Q: The target is the GyrI-like domain-containing protein from Miniimonas, possibly just one domain of it. The binder is a nanobody of 122 residues.
Target sequence: MPETVPSHDPPRTAAQRGRPMTLEIPEEPRRTVAWVTLEEVPTAVVRYEGATMATVGQAFDGAFPAVMQALEQAGLTFDVPALAVYHGDPQATFDLEVGCTLREPLPEEVTVGELVVRPSHLAAGEYATLSHLGSYDGLGASWQTLVEDVRGGGAETEPRWLEVYVSDPTSTAPEDLRTDLFVQVVVTDTV
Starting nanobody sequence: QVQLQESGGGLVQAGGSLRLSCAASGTILEFGNVGWYRQAPGKEREFVATIIFPGITDYADSVKGRFTISRDNAKNTVYLQMNSLKPEDTAVYYCAVSEKYRSTKEEDFPYWGQGTQVTVSS
Both chains are numbered straight through from their first residue. Where do the two meet?

A: Every structure and every verdict here comes from computation, and none of it has been measured. In the starting model, all three CDR loops touch the target. In CDR1, the binder's F31 lies against the target's W143, Q144 and V147, E30 forms a salt bridge with R151, and T27 hydrogen-bonds to Q144 and E148. In CDR2, I52 and I56 rest on M53, with I56 also reaching T52 and Y86, while F53 and P54 meet W161, F53 adding W143 and P54 adding Y86. In CDR3, K100 and Y101 sit at D137, Y101 also covers L139 and G140, and R102 reaches M53, Y86 and E163. So the target offers a largely greasy, aromatic surface with a few charges around it.

Q: Start with CDR1. Could I28T weaken the interaction with the target?

A: Unlikely; it is predicted to strengthen it, so T28 is carried forward and this mutant becomes the parent. The contacts don't explain why. Neither I28 nor T28 has a steady contact with the target, and neighboring T27 even loses its hydrogen bonds to Q144 and E148. One possibility is that a small polar side chain suits an exposed loop better than a greasy one.

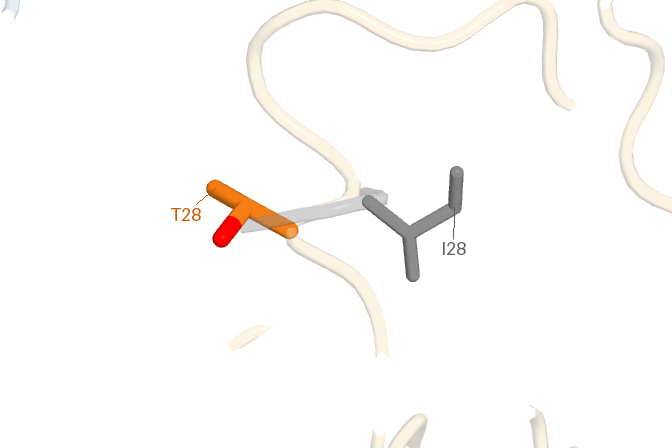
Close-up of I28T, with the old side chain in gray and the new one in orange; target residues would be blue, but none is close enough to be drawn. Dashes in these pictures mark polar contacts in a single prediction; the discussion ignores those that don't recur across predictions.

Q: True or false: with F53I plus E99K, the binder no longer binds the target as well as the parent.

A: True; the pair is predicted to bind far less well, and the parent stays. In the parent, F53 lies against W143 and W161, while E99 only grazes D137. The mutant's model doesn't settle on a way of docking, so there are no new contacts to read. Isoleucine is greasy but has no aromatic ring to offer two tryptophans, which may be part of the problem. With two swaps made together, the loss can't be assigned to either.

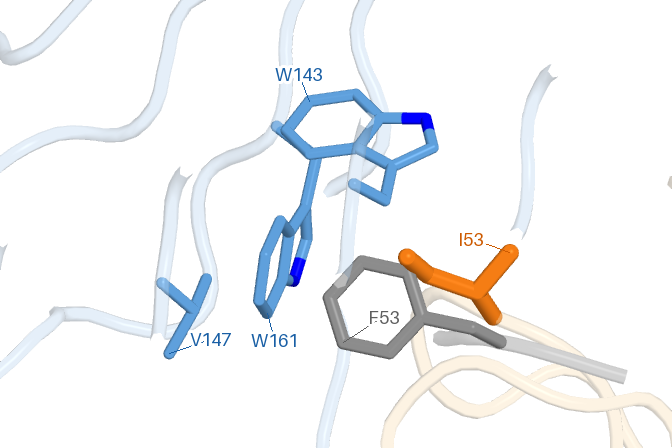
Close-up of F53I near the target's W143, V147 and W161.

Q: Tell me if F31V+T50S+Y101N compromises binding.

A: Yes, binding is predicted to be badly compromised, and the parent is kept. F31 covers W143, Q144 and V147. Y101 shares a backbone-to-backbone hydrogen bond with D137 and lies over D137, L139 and G140. T50 makes only slight contact with M53. The mutant has no reliable docked model. Two aromatic side chains give way to smaller ones, so lost greasy surface is a reasonable suspect, though the trio can't be untangled.

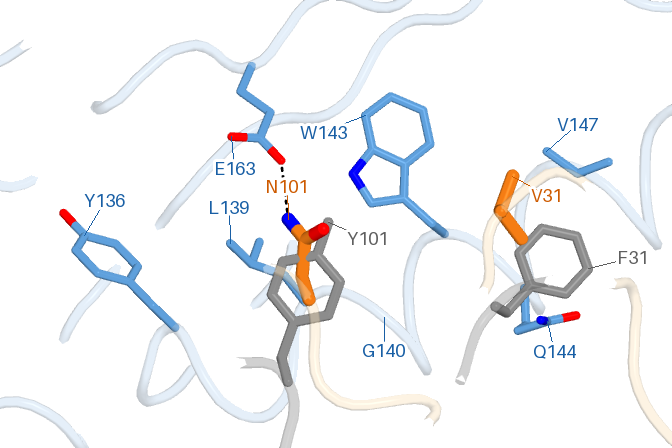
Close-up of F31V and Y101N, with target residues including W143, Q144, V147, L139 and E163.

Q: Does the I56R+Y101E variant weaken or strengthen the association of the binder with the target?

A: It weakens it, by a wide margin in the predictions, so neither swap is kept. I56 sits among A51, T52, M53 and Y86, and Y101 is beside D137. Again the modelled complex is too uncertain to show what the new side chains do. R56 would put a charge in mostly greasy surroundings, and E101 would put an acid next to an acid. Either could hurt, but the pair doesn't say which does.

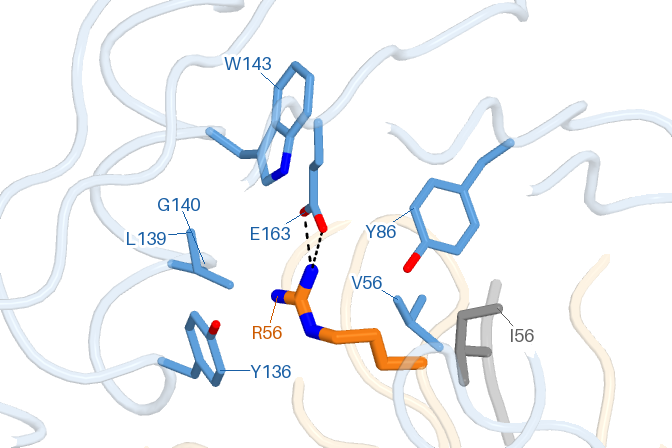
Close-up of I56R, with target residues including V56, Y86, Y136, W143 and E163.

Q: Explain how F31L, on its own, changes binding to the target.

A: It erodes binding, with a large predicted loss, and F31 stays in the parent. Here the swap stands alone, so the loss belongs to it. L31 still touches Q144 and V147 but no longer W143. Y101 gains a hydrogen bond to E163 and R102 a contact with M53, yet these don't make up the difference. Leucine is greasy too, so the missing aromatic ring against W143 is the likeliest reason.

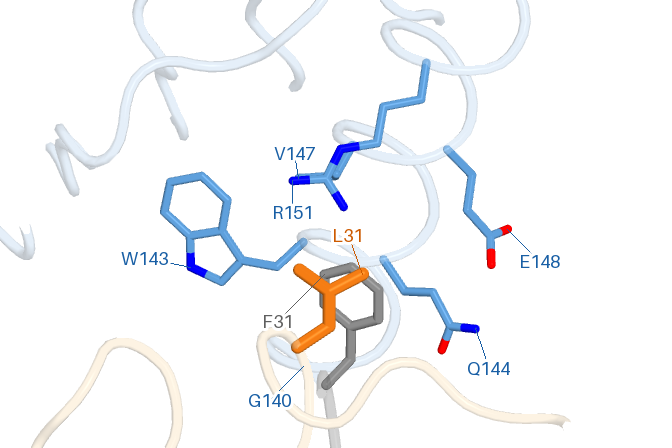
Close-up of F31L near the target's W143, Q144, V147, E148 and R151.

Q: Could F53M+K100H+Y101W weaken the interaction with the target?

A: Yes, it is predicted to weaken it greatly, and the parent is unchanged. F53 rests on W143 and W161, K100 on D137, and Y101 on D137, L139 and G140. No dependable pose comes out for the mutant. W101 is still aromatic, but it is larger and lacks tyrosine's hydroxyl, while M53 loses the ring altogether. Any of the three swaps could be responsible.

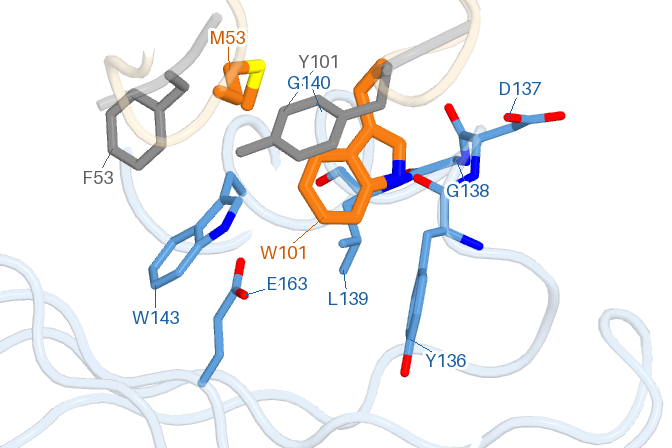
Close-up of F53M and Y101W laid onto the earlier design's pose, with target residues including D137, L139, W143 and E163.

Q: True or false: with G32N+N33P+I56L, the binder no longer binds the target as well as the parent.

A: False; it is predicted to bind better, and all three swaps pass into the new parent. Positions 32 and 33 have no steady target contact before or after. L56 keeps A51 and Y86, gives up T52 and M53, and picks up F94. Y101, itself unchanged, gains hydrogen bonds to W143 and E163. The new CDR1 residues may act through the shape of their loop, but the contacts can't show that, and the credit stays shared.

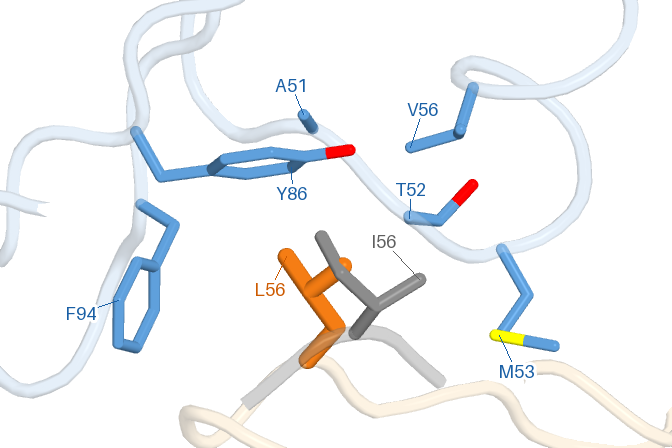
Close-up of I56L near the target's A51, T52, M53, Y86 and F94.

Q: Tell me if I52F+P54D+L56Y, all in CDR2, compromises binding.

A: Yes, the predicted loss is large, and the parent stands. F52 still rests on M53. D54 keeps W161 but exchanges F94 for M53. Y56 leaves Y86 and F94 for G50 and D95, stays on A51, and its side chain hydrogen-bonds to A51's backbone. R102 gains contacts with M53 and V56, while T104 loses M53. An acid at position 54, in such greasy company, is a plausible weak point, but the three swaps come as a set.

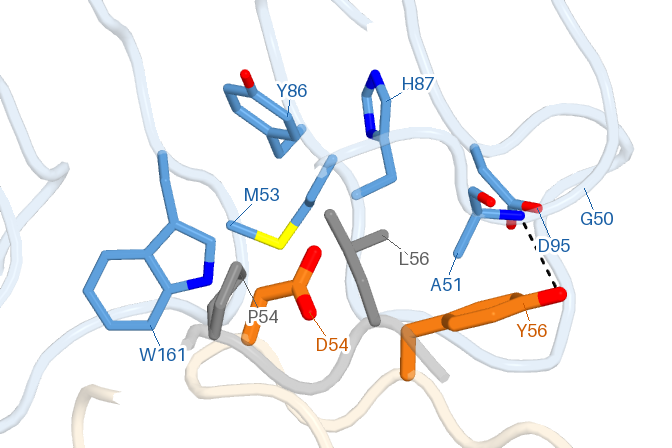
Close-up of P54D and L56Y near the target's G50, A51, M53, Y86, D95 and W161.

Q: Does the N32G+I52R+L56I variant weaken or strengthen the association of the binder with the target?

A: It weakens it, again with a large predicted drop, so the parent keeps N32, I52 and L56. R52 still lies on M53, and I56 gives up F94 for T52. Farther off, Y101 loses its hydrogen bond to W143 and its contact with E163, and R102 exchanges its hydrogen bond to Y86 for contact with Y136. A charged arginine is an awkward partner for greasy M53, which may contribute. No single swap can be blamed.

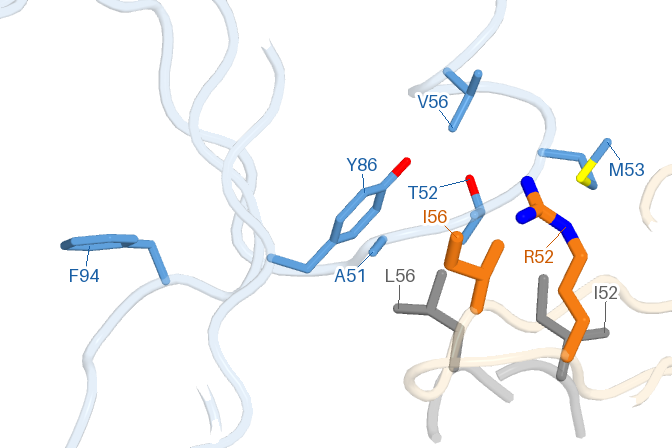
Close-up of I52R and L56I near the target's A51, M53, V56, Y86 and F94.

Q: Explain how T57Q changes binding to the target.

A: It leaves predicted binding about as it is, and the parent keeps T57. Threonine and glutamine alike make only slight contact with T52 and M53. Both are polar and uncharged, so a longer side chain at this margin seems to matter little.

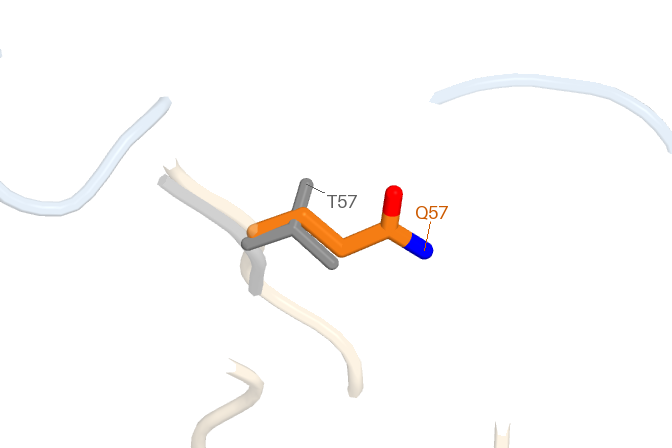
Close-up of T57Q, where no target residue is close enough to be drawn.

Q: Could G55M weaken the interaction with the target?

A: Unlikely; it is expected to stay similar, and the swap is not carried forward. G55 barely meets F94, whereas M55 reaches Y86 and D95. Meanwhile neighboring P54 loses its contact with F94. The new contact and the lost one may roughly cancel.

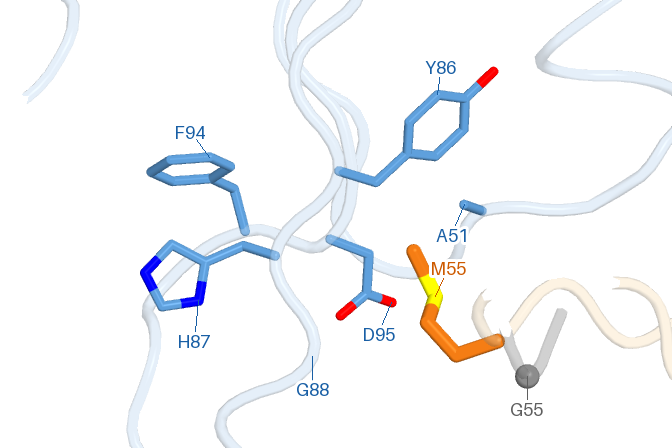
Close-up of G55M near the target's Y86, H87, F94 and D95.

Q: True or false: with I52V+E99K, the binder no longer binds the target as well as the parent.

A: False; the prediction is better binding, and V52 and K99 join the parent. The contacts offer little explanation. V52 rests on M53 just as I52 does, K99 only brushes D137 as E99 does, and R102 actually loses its salt bridge with E163. Valine is slightly smaller than isoleucine and equally greasy, so M53 evidently accepts it. How the two swaps share the gain is unknown.

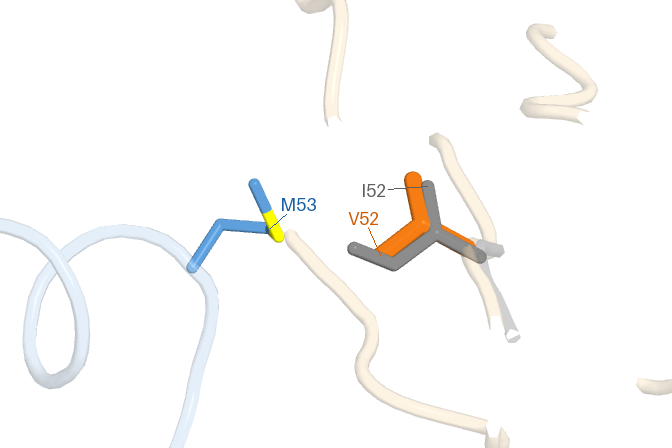
Close-up of I52V near the target's M53.

Q: Tell me if F31S+F53M+K100R compromises binding.

A: Yes, severely, according to the predictions, and the parent remains. F31 and F53 both lie against W143, F31 also covering Q144 and V147 and F53 covering W161. K100 sits on D137. The mutant's docking can't be modelled with confidence. R100 keeps the positive charge, so the loss of two aromatic rings around W143 looks the likelier cause, though the set doesn't prove it.

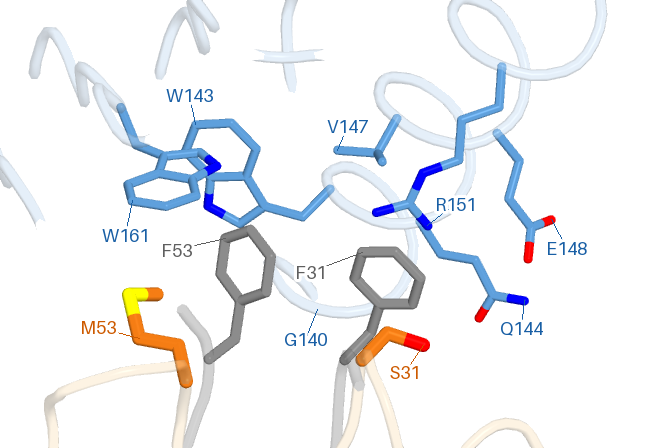
Close-up of F31S and F53M laid onto the earlier design's pose, with target residues including W143, Q144, V147 and W161.

Q: Does the F31N+D58E variant weaken or strengthen the association of the binder with the target?

A: It weakens it, with another large predicted loss, and both swaps are dropped. F31 has its usual place on W143, Q144 and V147, and D58 touches M53. The complex can't be placed reliably once they change. N31 is polar and has no ring to set against W143, which fits a loss. D58E keeps the charge and adds length, but its own share is unknown.

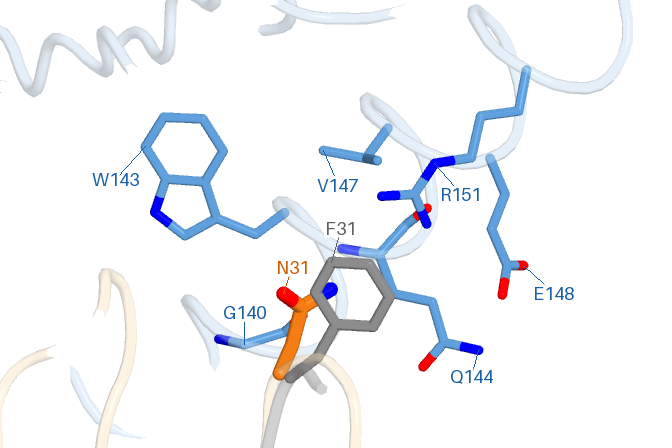
Close-up of F31N laid onto the earlier design's pose, near the target's W143, Q144, V147 and R151.

Q: Explain how L56Y, this time alone, changes binding to the target.

A: It erodes predicted binding, plainly though not drastically, and L56 stays. Y56 keeps M53, Y86 and F94 but loses A51, and D58 loses its contact with M53. Tyrosine is bulkier than leucine and carries a polar hydroxyl, so it probably suits this greasy spot less well. As a lone swap, it answers for the loss itself.

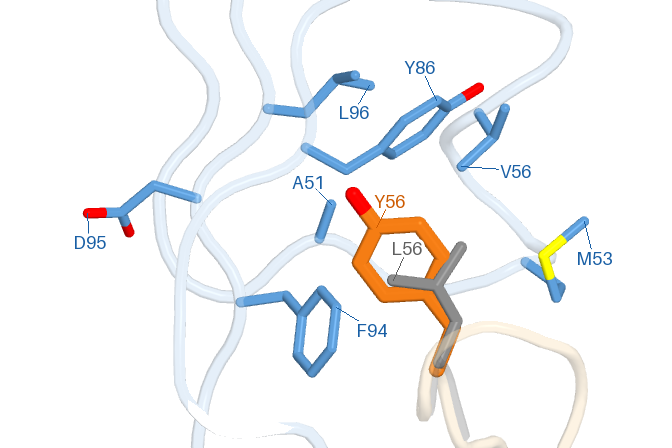
Close-up of L56Y near the target's A51, M53, Y86, F94 and D95.

Q: Could V52I+K99D+P110D weaken the interaction with the target?

A: Yes, it likely weakens it a great deal, and the parent is untouched. Yet the contacts hardly move. I52 still rests on M53, D99 still only grazes D137, and position 110 has no steady contact either way. F31 gains G140, and D58 loses M53. Nothing here accounts for so large a predicted drop, and the three swaps can't be separated.

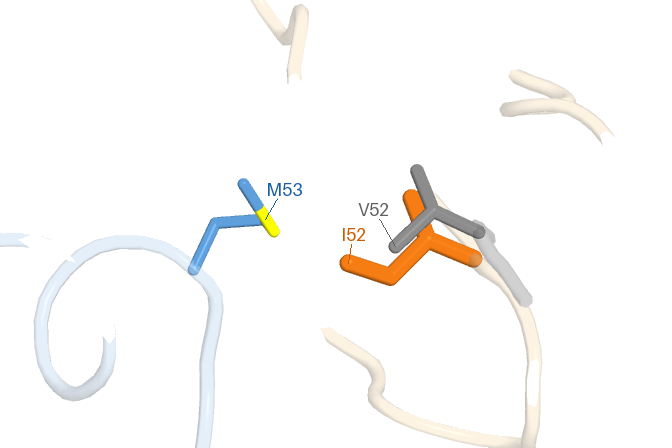
Close-up of V52I near the target's M53.

Q: True or false: with L56I+K99E, the binder no longer binds the target as well as the parent.

A: False; it is predicted to bind about as well, but the parent keeps L56 and K99. I56 holds on to M53 and Y86 while exchanging A51 and F94 for T52. E99 makes the same faint contact with D137 that K99 does. Isoleucine and leucine are similar in size and greasiness, which may be why they do similar work. At position 99, even reversing the charge has no visible cost in this pair.

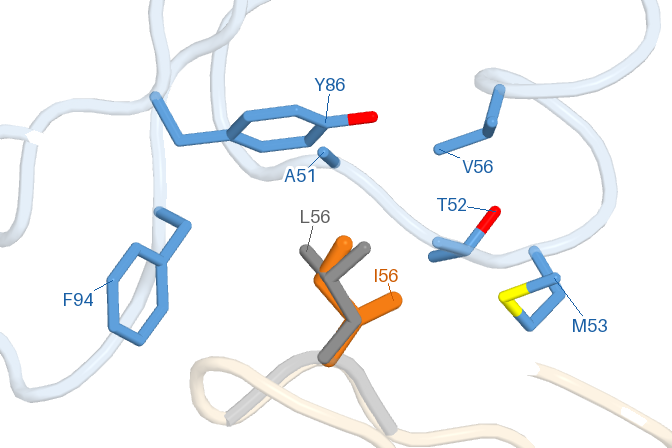
Close-up of L56I near the target's A51, T52, M53, Y86 and F94.

Q: Tell me if F31M+P54V+R102K compromises binding.

A: Yes, heavily, by prediction, and none of the three is kept. F31 covers W143, Q144 and V147, P54 touches F94 and W161, and R102 lies on M53 and hydrogen-bonds to Y86. The mutant yields no trustworthy pose. M31 is greasy but not aromatic, which may again leave W143 poorly covered. K102 keeps the positive charge, and its effect, like that of V54, can't be isolated.

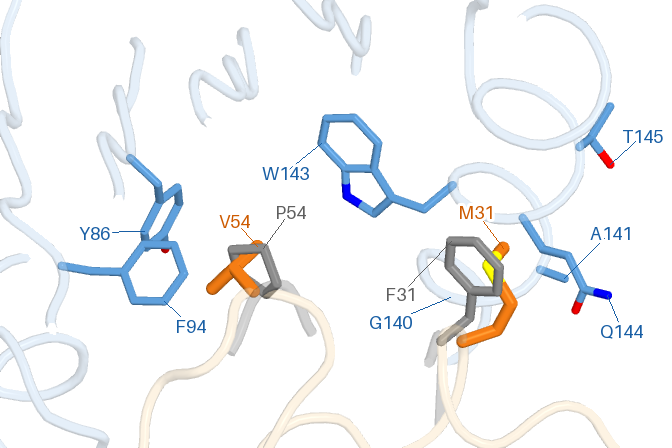
Close-up of F31M and P54V laid onto the earlier design's pose, with target residues including Y86, F94, W143 and Q144.

Q: Which design is the overall best, then?

A: It is the parent as it now stands, the start plus I28T, G32N, N33P, I52V, I56L and E99K. It is predicted to bind far better than the starting nanobody.
Final nanobody sequence: QVQLQESGGGLVQAGGSLRLSCAASGTTLEFNPVGWYRQAPGKEREFVATIVFPGLTDYADSVKGRFTISRDNAKNTVYLQMNSLKPEDTAVYYCAVSKKYRSTKEEDFPYWGQGTQVTVSS

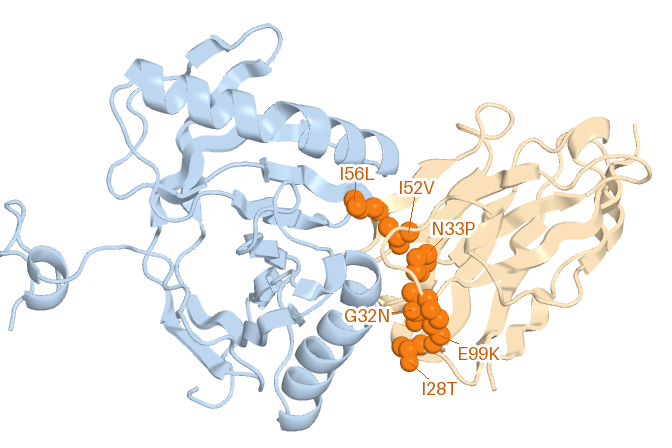
The whole final complex, with the target in pale blue, the binder in pale orange and the side chains that differ from the start as orange spheres.

Q: What does this target want from a binder?

A: The predictions favor aromatic rings around W143 above all. F31 is the clearest case, since leucine alone costs a great deal and every mutant with V, S, N or M there fares far worse. F53, between W143 and W161, looks similar, although I and M are only seen alongside other swaps. Y101 is best kept as tyrosine, at D137, L139, G140, W143 and E163. N, E and W all appear in much weaker mutants, but never alone.

Around M53, Y86 and F94, position 56 favors a medium-sized greasy side chain. Leucine and isoleucine both serve, tyrosine alone is worse, and arginine appears only in a failing pair. Position 52 accepts valine or isoleucine against M53, while phenylalanine and arginine are found only in losing sets. P54, K100, R102 and D58 are safest left alone, though no lone swap tests them. E30, paired with R151, is never varied.

The edges are more forgiving. T57Q and G55M change little, and position 99 takes lysine or glutamate, though aspartate occurs in a failing trio. T28 is favored on its own evidence, N32 and P33 only as part of a set with L56. The main things to avoid are trading the rings at 31 and 53 for smaller or polar side chains and, more tentatively, putting charge into the greasy CDR2 contacts.